Changing a minibinder against an S1 motif domain protein

The starting design has 67 residues and three helices. Helix 2 lies across the strands of the target, an S1 motif domain-containing protein from the Parcubacteria group, with helix 3 against neighbouring loops. Every structure and binding outcome here is a prediction, with no affinity measurement behind it.

Target: MGDDVDGEVTGIVDFGLFLKIEEGLEGLVHISEMDWSLVENPRLLFKVNEKLKARIIEIKDGKISLSIKALKDNPWKDADKKYSKDQKVDAVIIKYNKHGALASIEEGVAGLVHVSEFGTDDKLRATLELGKKYPFTITLFDPKEQKMALTYGEGK

Starting binder: SRRMKEELERLYEEMERAYEEGNFEEYRRVKKELFSAEVEALFEGYHSGDEELLRFMYEMYDISFFQ

Folding the sequences together gives this model.
């Protein structure tokens, strides 16, 4: 669709929020569509009864899917002008998952530091602490797929 | 619902397999299909009060390395 609508938050669940667009008409913002940056807890960003704008990105079987991030500038659009493979960057550890740690180099742009570099999840977490900044080298950079891999550049 | 959980599990498995095989065309295709399935499940789970489905979806999302 691509139409921008105003809505009022009527419900928040762990990985989605519901917007009343008009009386009897509801849309859903999936957690992946809330921000270009990782959103861990929608309840910290939004409140029931909050009024906000969103873009309709899909209508299927009477269900309206909305995006808040579509109204924001895409940080990956210019990323190929700023970053490249083998470049040194500083990044903040923002999340751990089963494959390693996500490290943010700027708002909305993060890469994966793979656990294999450290051998175990325990070693990864002991070396790269949540919320702290460390030096990395970019080993894979694909802005088309919004994908980046990082290698810890200092100390083992 | 059980049907929705099974579909979501299948799509996550397909997505992970495509990623590990380096088949990024299939990865993108499955990821788009998964998004639509998650939107459907969110609508149904939220409005029916199916908290087990909603928790299942959240746990599955948290362990995804494709975010």
């Amino acid at each position: 669709m691509g139409d921008d609508v105003d809505g009022e938050v009527t419900g928040i669940v762990d990985f989605g929020l519901f917007l009343k667009i008009e009386e009897g008409l509801e849309g859903l913002v999936h957690i992946s569509e809330m921000d270009w940056s990782l959103v861990e807890n929608p309840r910290l960003l939004f409140k029931v009864n909050e009024k906000l704008k969103a873009r309709i990105i899909e209508i299927k079987d009477g269900k309206i899917s909305l995006s808040i991030k579509a109204l924001k500038d895409n940080p990956w659009k210019d990323a190929d002008k700023k970053y490249s493979k083998d470049q040194k960057v500083d990044a903040v550890i923002i999340k751990y998952n089963k494959h390693g740690a996500l490290a943010s180099i700027e708002e909305g742009v993060a890469g994966l530091v793979h656990v294999s570099e450290f051998g175990t999840d325990d070693k990864l977490r002991a070396t790269l602490e949540l919320g702290k900044k460390y030096p990395f080298t970019i080993t894979l950079f694909d802005p088309k797929e919004q994908k980046m891999a990082l290698t810890y550049g200092e100390g083992k | 619902s059980r049907r929705m959980k099974e579909e979501l599990e299948r799509l996550y498995e397909e997505m992970e397999r495509a990623y590990e095989e380096g088949n990024f065309e299939e990865y993108r295709r499955v990821k788009k299909e998964l998004f639509s399935a998650e939107v459907e499940a969110l609508f149904e789970g939220y409005h029916s009060g199916d908290e087990e489905l909603l928790r299942f979806m959240y746990e599955m999302y948290d362990i995804s390395f494709f975010q």

Each trial is compared with the baseline, the best design so far.

1. Does p.Tyr27Phe/p.Leu42Ala improve or worsen binding? It is predicted to improve it. In helix 2, the smaller Ala42 still rests against target Phe15 and Leu28, while Phe27 only grazes target Lys147. Binder Leu54 also reaches target Phe15. Less bulk may let the helices settle, though neither change is tested alone. Both enter the baseline.

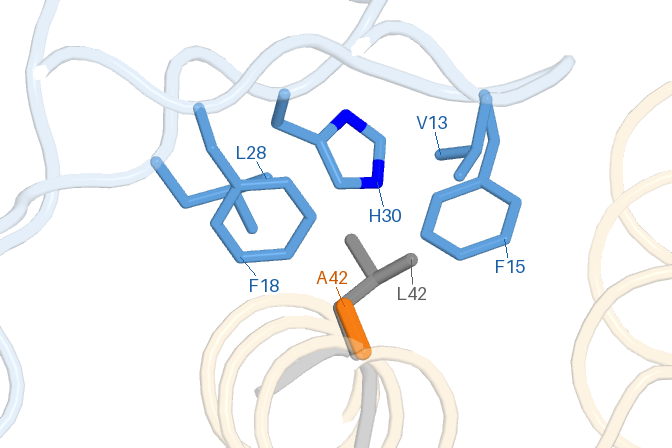
Here p.Leu42Ala is shown near target Phe15, Phe18 and Leu28, with the old side chain gray, the new one orange and target residues blue. The close-ups each come from a single predicted structure, whose polar contacts are dashed; the discussion ignores those that don't recur across predictions.

2. Does p.Met57Leu give the target a stronger partner? Yes, a stronger one is predicted. This helix 3 position keeps touching target Phe15, and binder Glu38 and Tyr61 now join it there. Leucine, less flexible than methionine, may organize the packing around that ring. The change is carried forward.

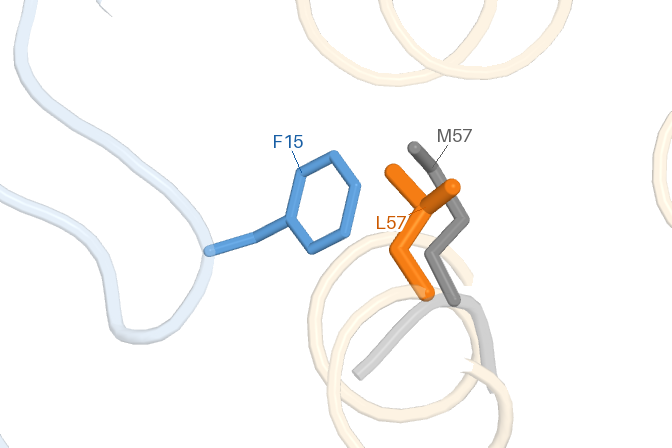
The change p.Met57Leu is shown beside target Phe15.

3. Does the p.Tyr61Glu/p.Phe65Lys variant bind more tightly? No, modelled binding is far weaker. Glu61 in helix 3 stays near target His30, Ile31 and Ser32 but loses Phe15. In the tail, Lys65 retains only target Leu38, giving up Lys95, Asn97 and Leu102. Charges probably sit poorly where these rings covered nonpolar surface.

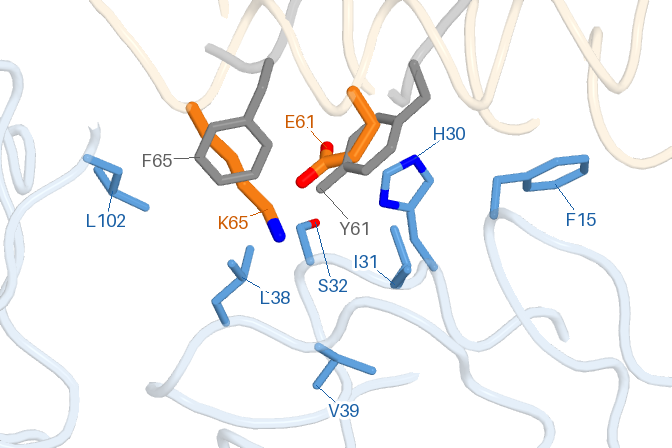
The pair p.Tyr61Glu/p.Phe65Lys is shown with target Phe15, His30, Leu38 and Leu102.

4. True or false: p.Glu38Ile/p.Phe66Thr changes binding very little. False; predicted binding deteriorates. Glu38 in helix 2 lay against target Phe15 and hydrogen-bonded to His30, a bond isoleucine cannot make. In the tail, Thr66 trades packing on target His99 for a backbone hydrogen bond to Asn97. Either loss could matter.

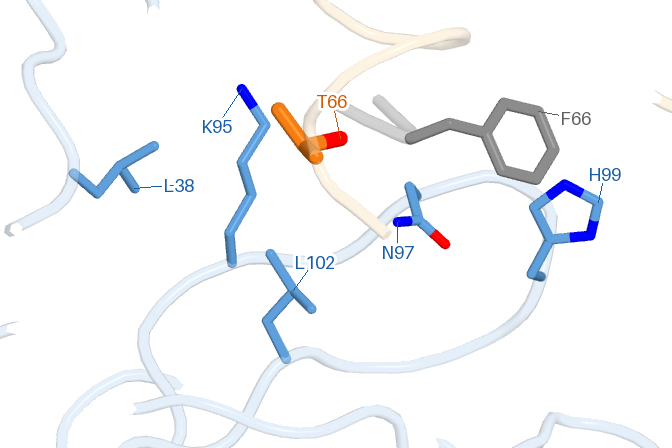
The change p.Phe66Thr is shown near target Asn97 and His99.

5. Any binding benefit from p.Glu38Gln? None; it is a predicted liability. Glutamine is nearly glutamate's shape, yet it holds neither target His30 nor Phe15. This lone change suggests that the charged carboxylate is the better partner for the histidine.

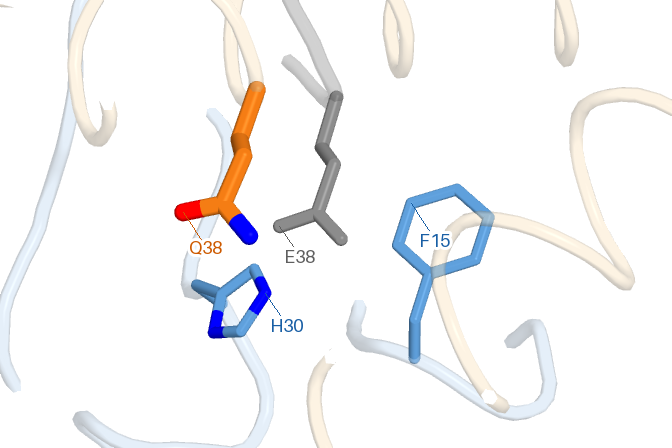
The change p.Glu38Gln is shown with target Phe15 and His30.

6. Is binding improved or worsened by p.Glu38Asn/p.Glu40Lys? Worsened, by prediction. Short, neutral Asn38 loses target His30 and Phe15. Nearby in helix 2, Lys40 leaves target Lys63 and only brushes Asp61, so reversing the charge earns no firm replacement contact.

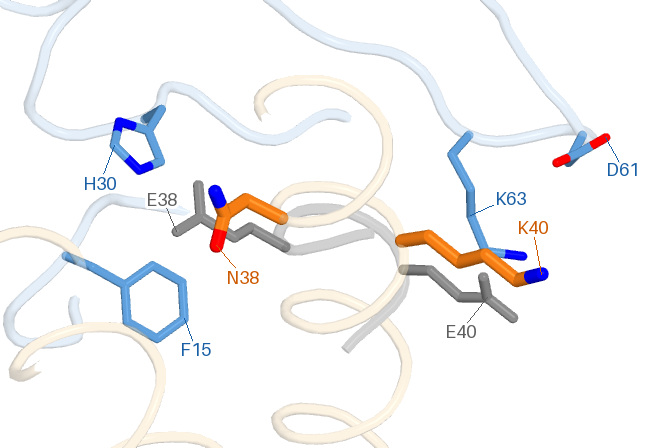
The pair p.Glu38Asn/p.Glu40Lys is shown with target Phe15, His30, Asp61 and Lys63.

7. Would p.Glu16Ala/p.Phe24Met make a stronger partner? No, an equivalent one is expected. Ala16 in helix 1 loses the hydrogen bond to target His99, while Met24 in helix 2 settles against target Glu145. Binder Tyr19 moves from target His99 to Asp142, Glu145 and Lys147. These exchanges may cancel, and the baseline stays.

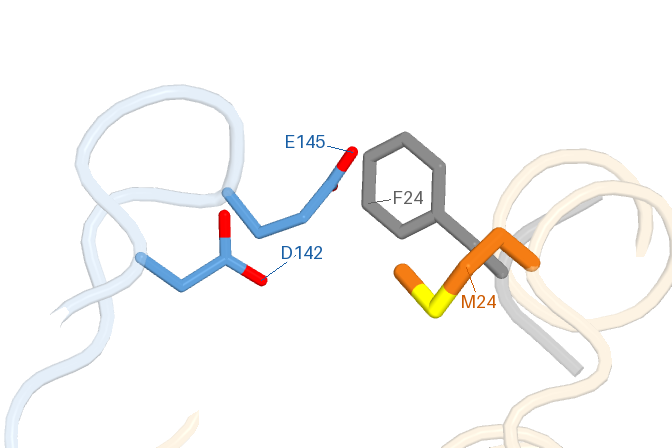
The change p.Phe24Met is shown near target Asp142 and Glu145, with the old binder laid onto the new pose.

8. Is binding tighter with p.Phe24Tyr/p.Glu38Asn? No, it is computed to be weaker. Phe24 only skimmed target Lys147, and Tyr24 finds no lasting contact. Asn38 again lacks the hydrogen bond to target His30, which makes it the likelier cause.

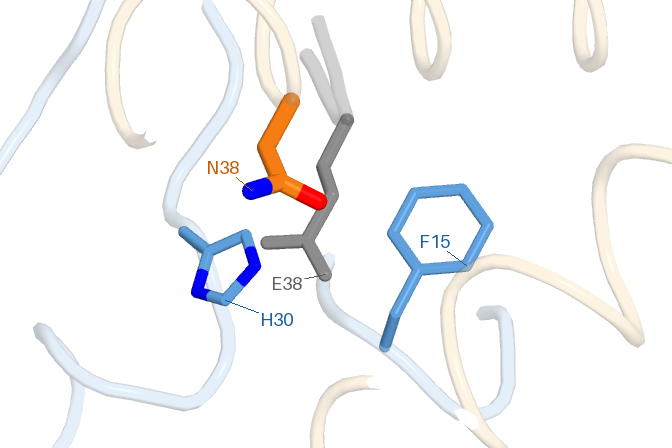
The change p.Glu38Asn is shown with target Phe15 and His30.

9. True or false: p.Ala42Ser leaves binding much as it was. False; modelled binding declines. In this baseline, Ala42 lightly touches target Phe15, Phe18 and Leu28. Serine sits closer to Phe15, but binder Glu38 loses its contact with that ring. A hydroxyl probably suits this greasy patch poorly.

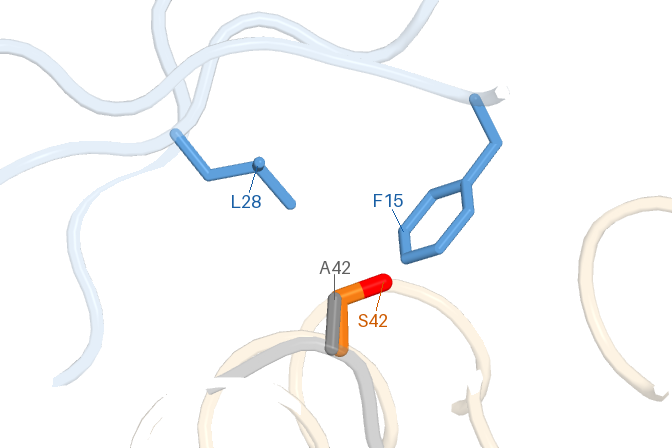
The change p.Ala42Ser is shown beside target Phe15 and Leu28.

10. Is anything gained from p.Ala42Leu/p.Tyr58Lys? No, the pair is a predicted liability. Leu42 regains packing against target Phe15 and Leu28. In helix 3, Lys58 keeps target Asp14 but loses Ile31 and the tyrosine's hydrogen bond to the backbone of target Glu40. Renewed bulk, the lost tyrosine or both may be responsible.

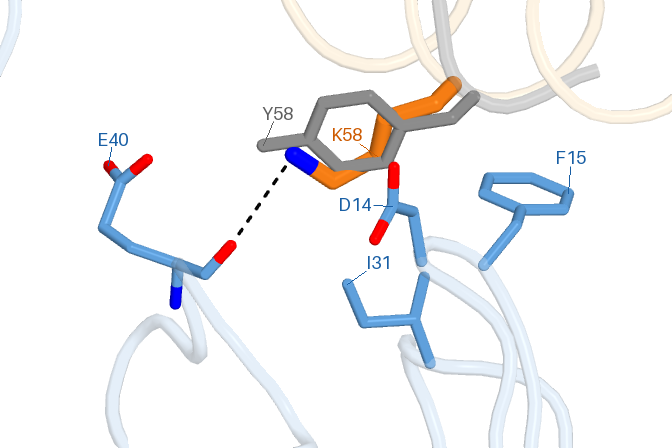
The change p.Tyr58Lys is shown with target Asp14, Ile31 and Glu40.

11. Does p.Tyr61Val help or hurt binding? It is predicted to hurt. Tyrosine spans target Phe15, His30, Ile31 and Ser32, whereas valine reaches only Phe15. Being nonpolar is apparently not enough here without the ring's reach.

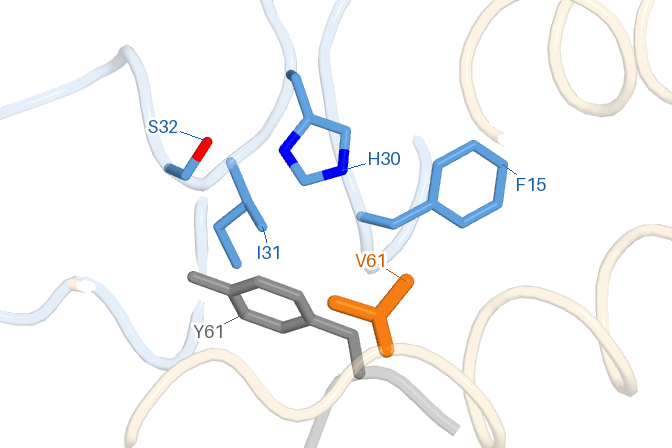
The change p.Tyr61Val is shown with target Phe15, His30, Ile31 and Ser32.

12. Does the target get a stronger partner from p.Phe24Tyr/p.Leu54Phe? No, a weaker one is predicted. Tyr24 hydrogen-bonds to target Glu145, and Phe54 in helix 3 presses on target Val13 and Phe18, while binder Tyr46 loses Val13. Crowding is possible, but the contacts do not clearly explain the decline.

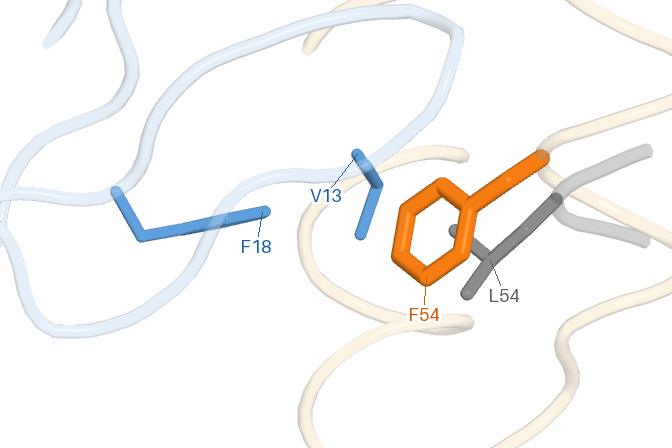
The change p.Leu54Phe is shown beside target Val13 and Phe18.

13. Does p.Leu57Lys/p.Phe65Ala tighten binding? No, computed binding is much weaker. Lys57 loses target Phe15, and Ala65 keeps only a faint touch on target Leu38. Replacing a nonpolar partner of Phe15 with a charge is plausibly costly, though the two effects cannot be separated.

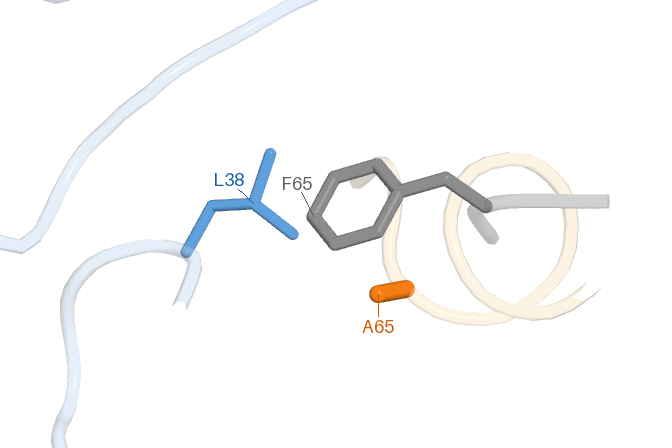
The change p.Phe65Ala is shown near target Leu38, with the old binder laid onto the new pose.

14. True or false: p.Tyr19Arg/p.Phe43Val makes little difference to binding. False; predicted binding deteriorates sharply. Phe43 in helix 2 nestles among target Phe18, Glu26, Gly27, Leu28 and Lys63, and valine retains only Lys63. In helix 1, Arg19 leaves target His99 and brings its positive charge near Lys147. Lost packing and repulsion may both contribute.

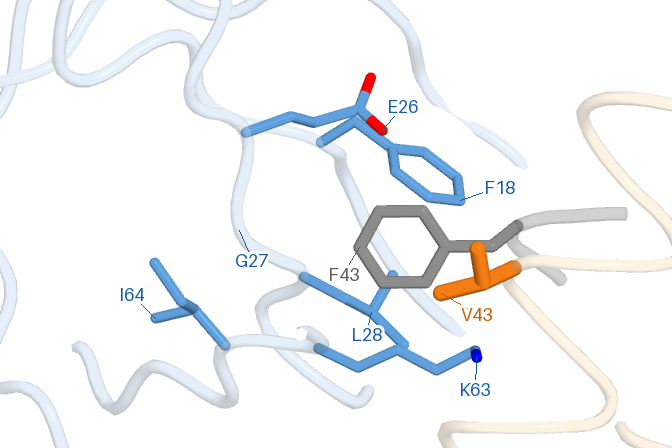
The change p.Phe43Val is shown with target Phe18, Gly27, Leu28 and Lys63.

15. Does binding benefit from p.Phe43Tyr/p.Leu57Tyr? No, the pair is a large predicted liability. Tyr43 adds hydrogen bonds to the backbone of target Leu28 and Ile64, but the binder shifts, and both Tyr57 and binder Tyr61 lose target Phe15. One or both of the larger side chains may not fit the original arrangement.

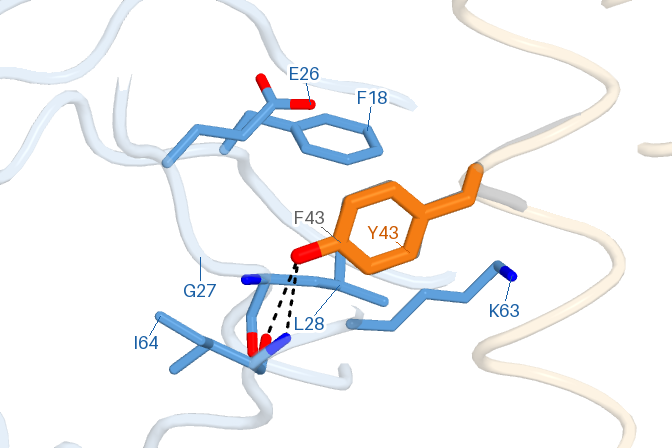
The change p.Phe43Tyr is shown with target Phe18, Leu28 and Ile64.

16. Does p.Ile63Glu/p.Phe65Gly improve or worsen binding? It improves it in the prediction. Glu63 in helix 3 lightly touches the oppositely charged target Lys98, where isoleucine had no regular partner. Gly65 gives up the ring's packing, but binder Gln67 now reaches target Leu38. Glycine may let the tail rearrange, so the earlier losses involving position 65 need not reflect a requirement for phenylalanine. Both changes are kept.

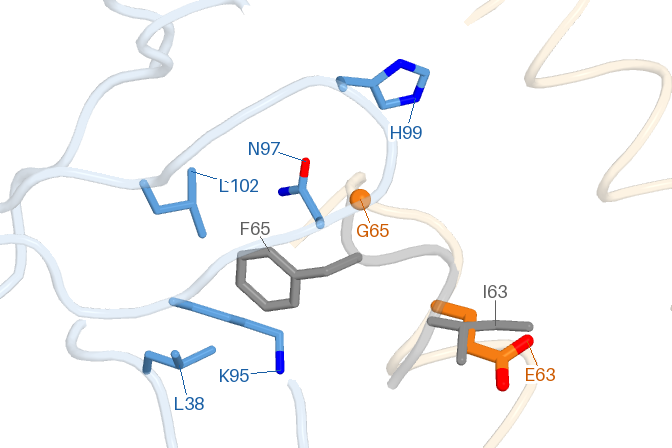
The pair p.Ile63Glu/p.Phe65Gly is shown with target Leu38, Lys95, Asn97 and His99.

The best design overall carries p.Tyr27Phe/p.Leu42Ala/p.Met57Leu/p.Ile63Glu/p.Phe65Gly. Its interface is confidently modelled, and its predicted binding is far better than the start's.

Final binder: SRRMKEELERLYEEMERAYEEGNFEEFRRVKKELFSAEVEAAFEGYHSGDEELLRFLYEMYDESGFQ

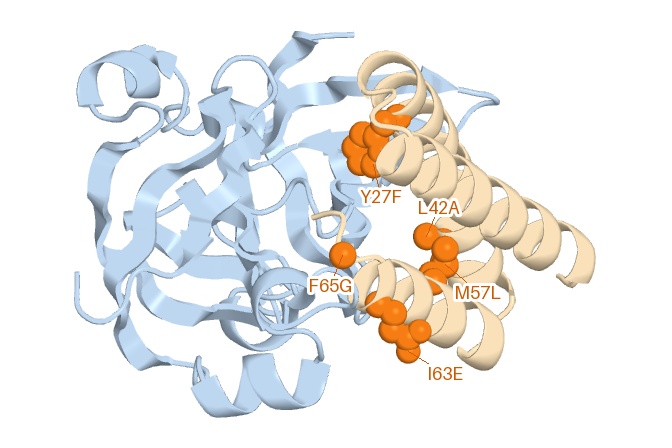
The final complex shows the target in pale blue and the binder in pale orange, with side chains that differ from the start as orange spheres.

What does this target want from a binder? The predictions favor close, mostly nonpolar packing around target Phe15, Phe18 and Leu28. On the binder, that means leucine at 57, a far-reaching tyrosine at 61 and a small nonpolar residue at 42, along with glutamate at 38 to engage target His30. They also favor keeping binder Phe43 and Tyr58, although these were only replaced alongside other changes. The tail can do without its ring at 65, at least when glycine there accompanies Glu63. The predictions argue against neutral substitutes for binder Glu38, new charges against target Phe15, and added bulk or hydroxyl groups in the central patch, even when these bring extra contacts.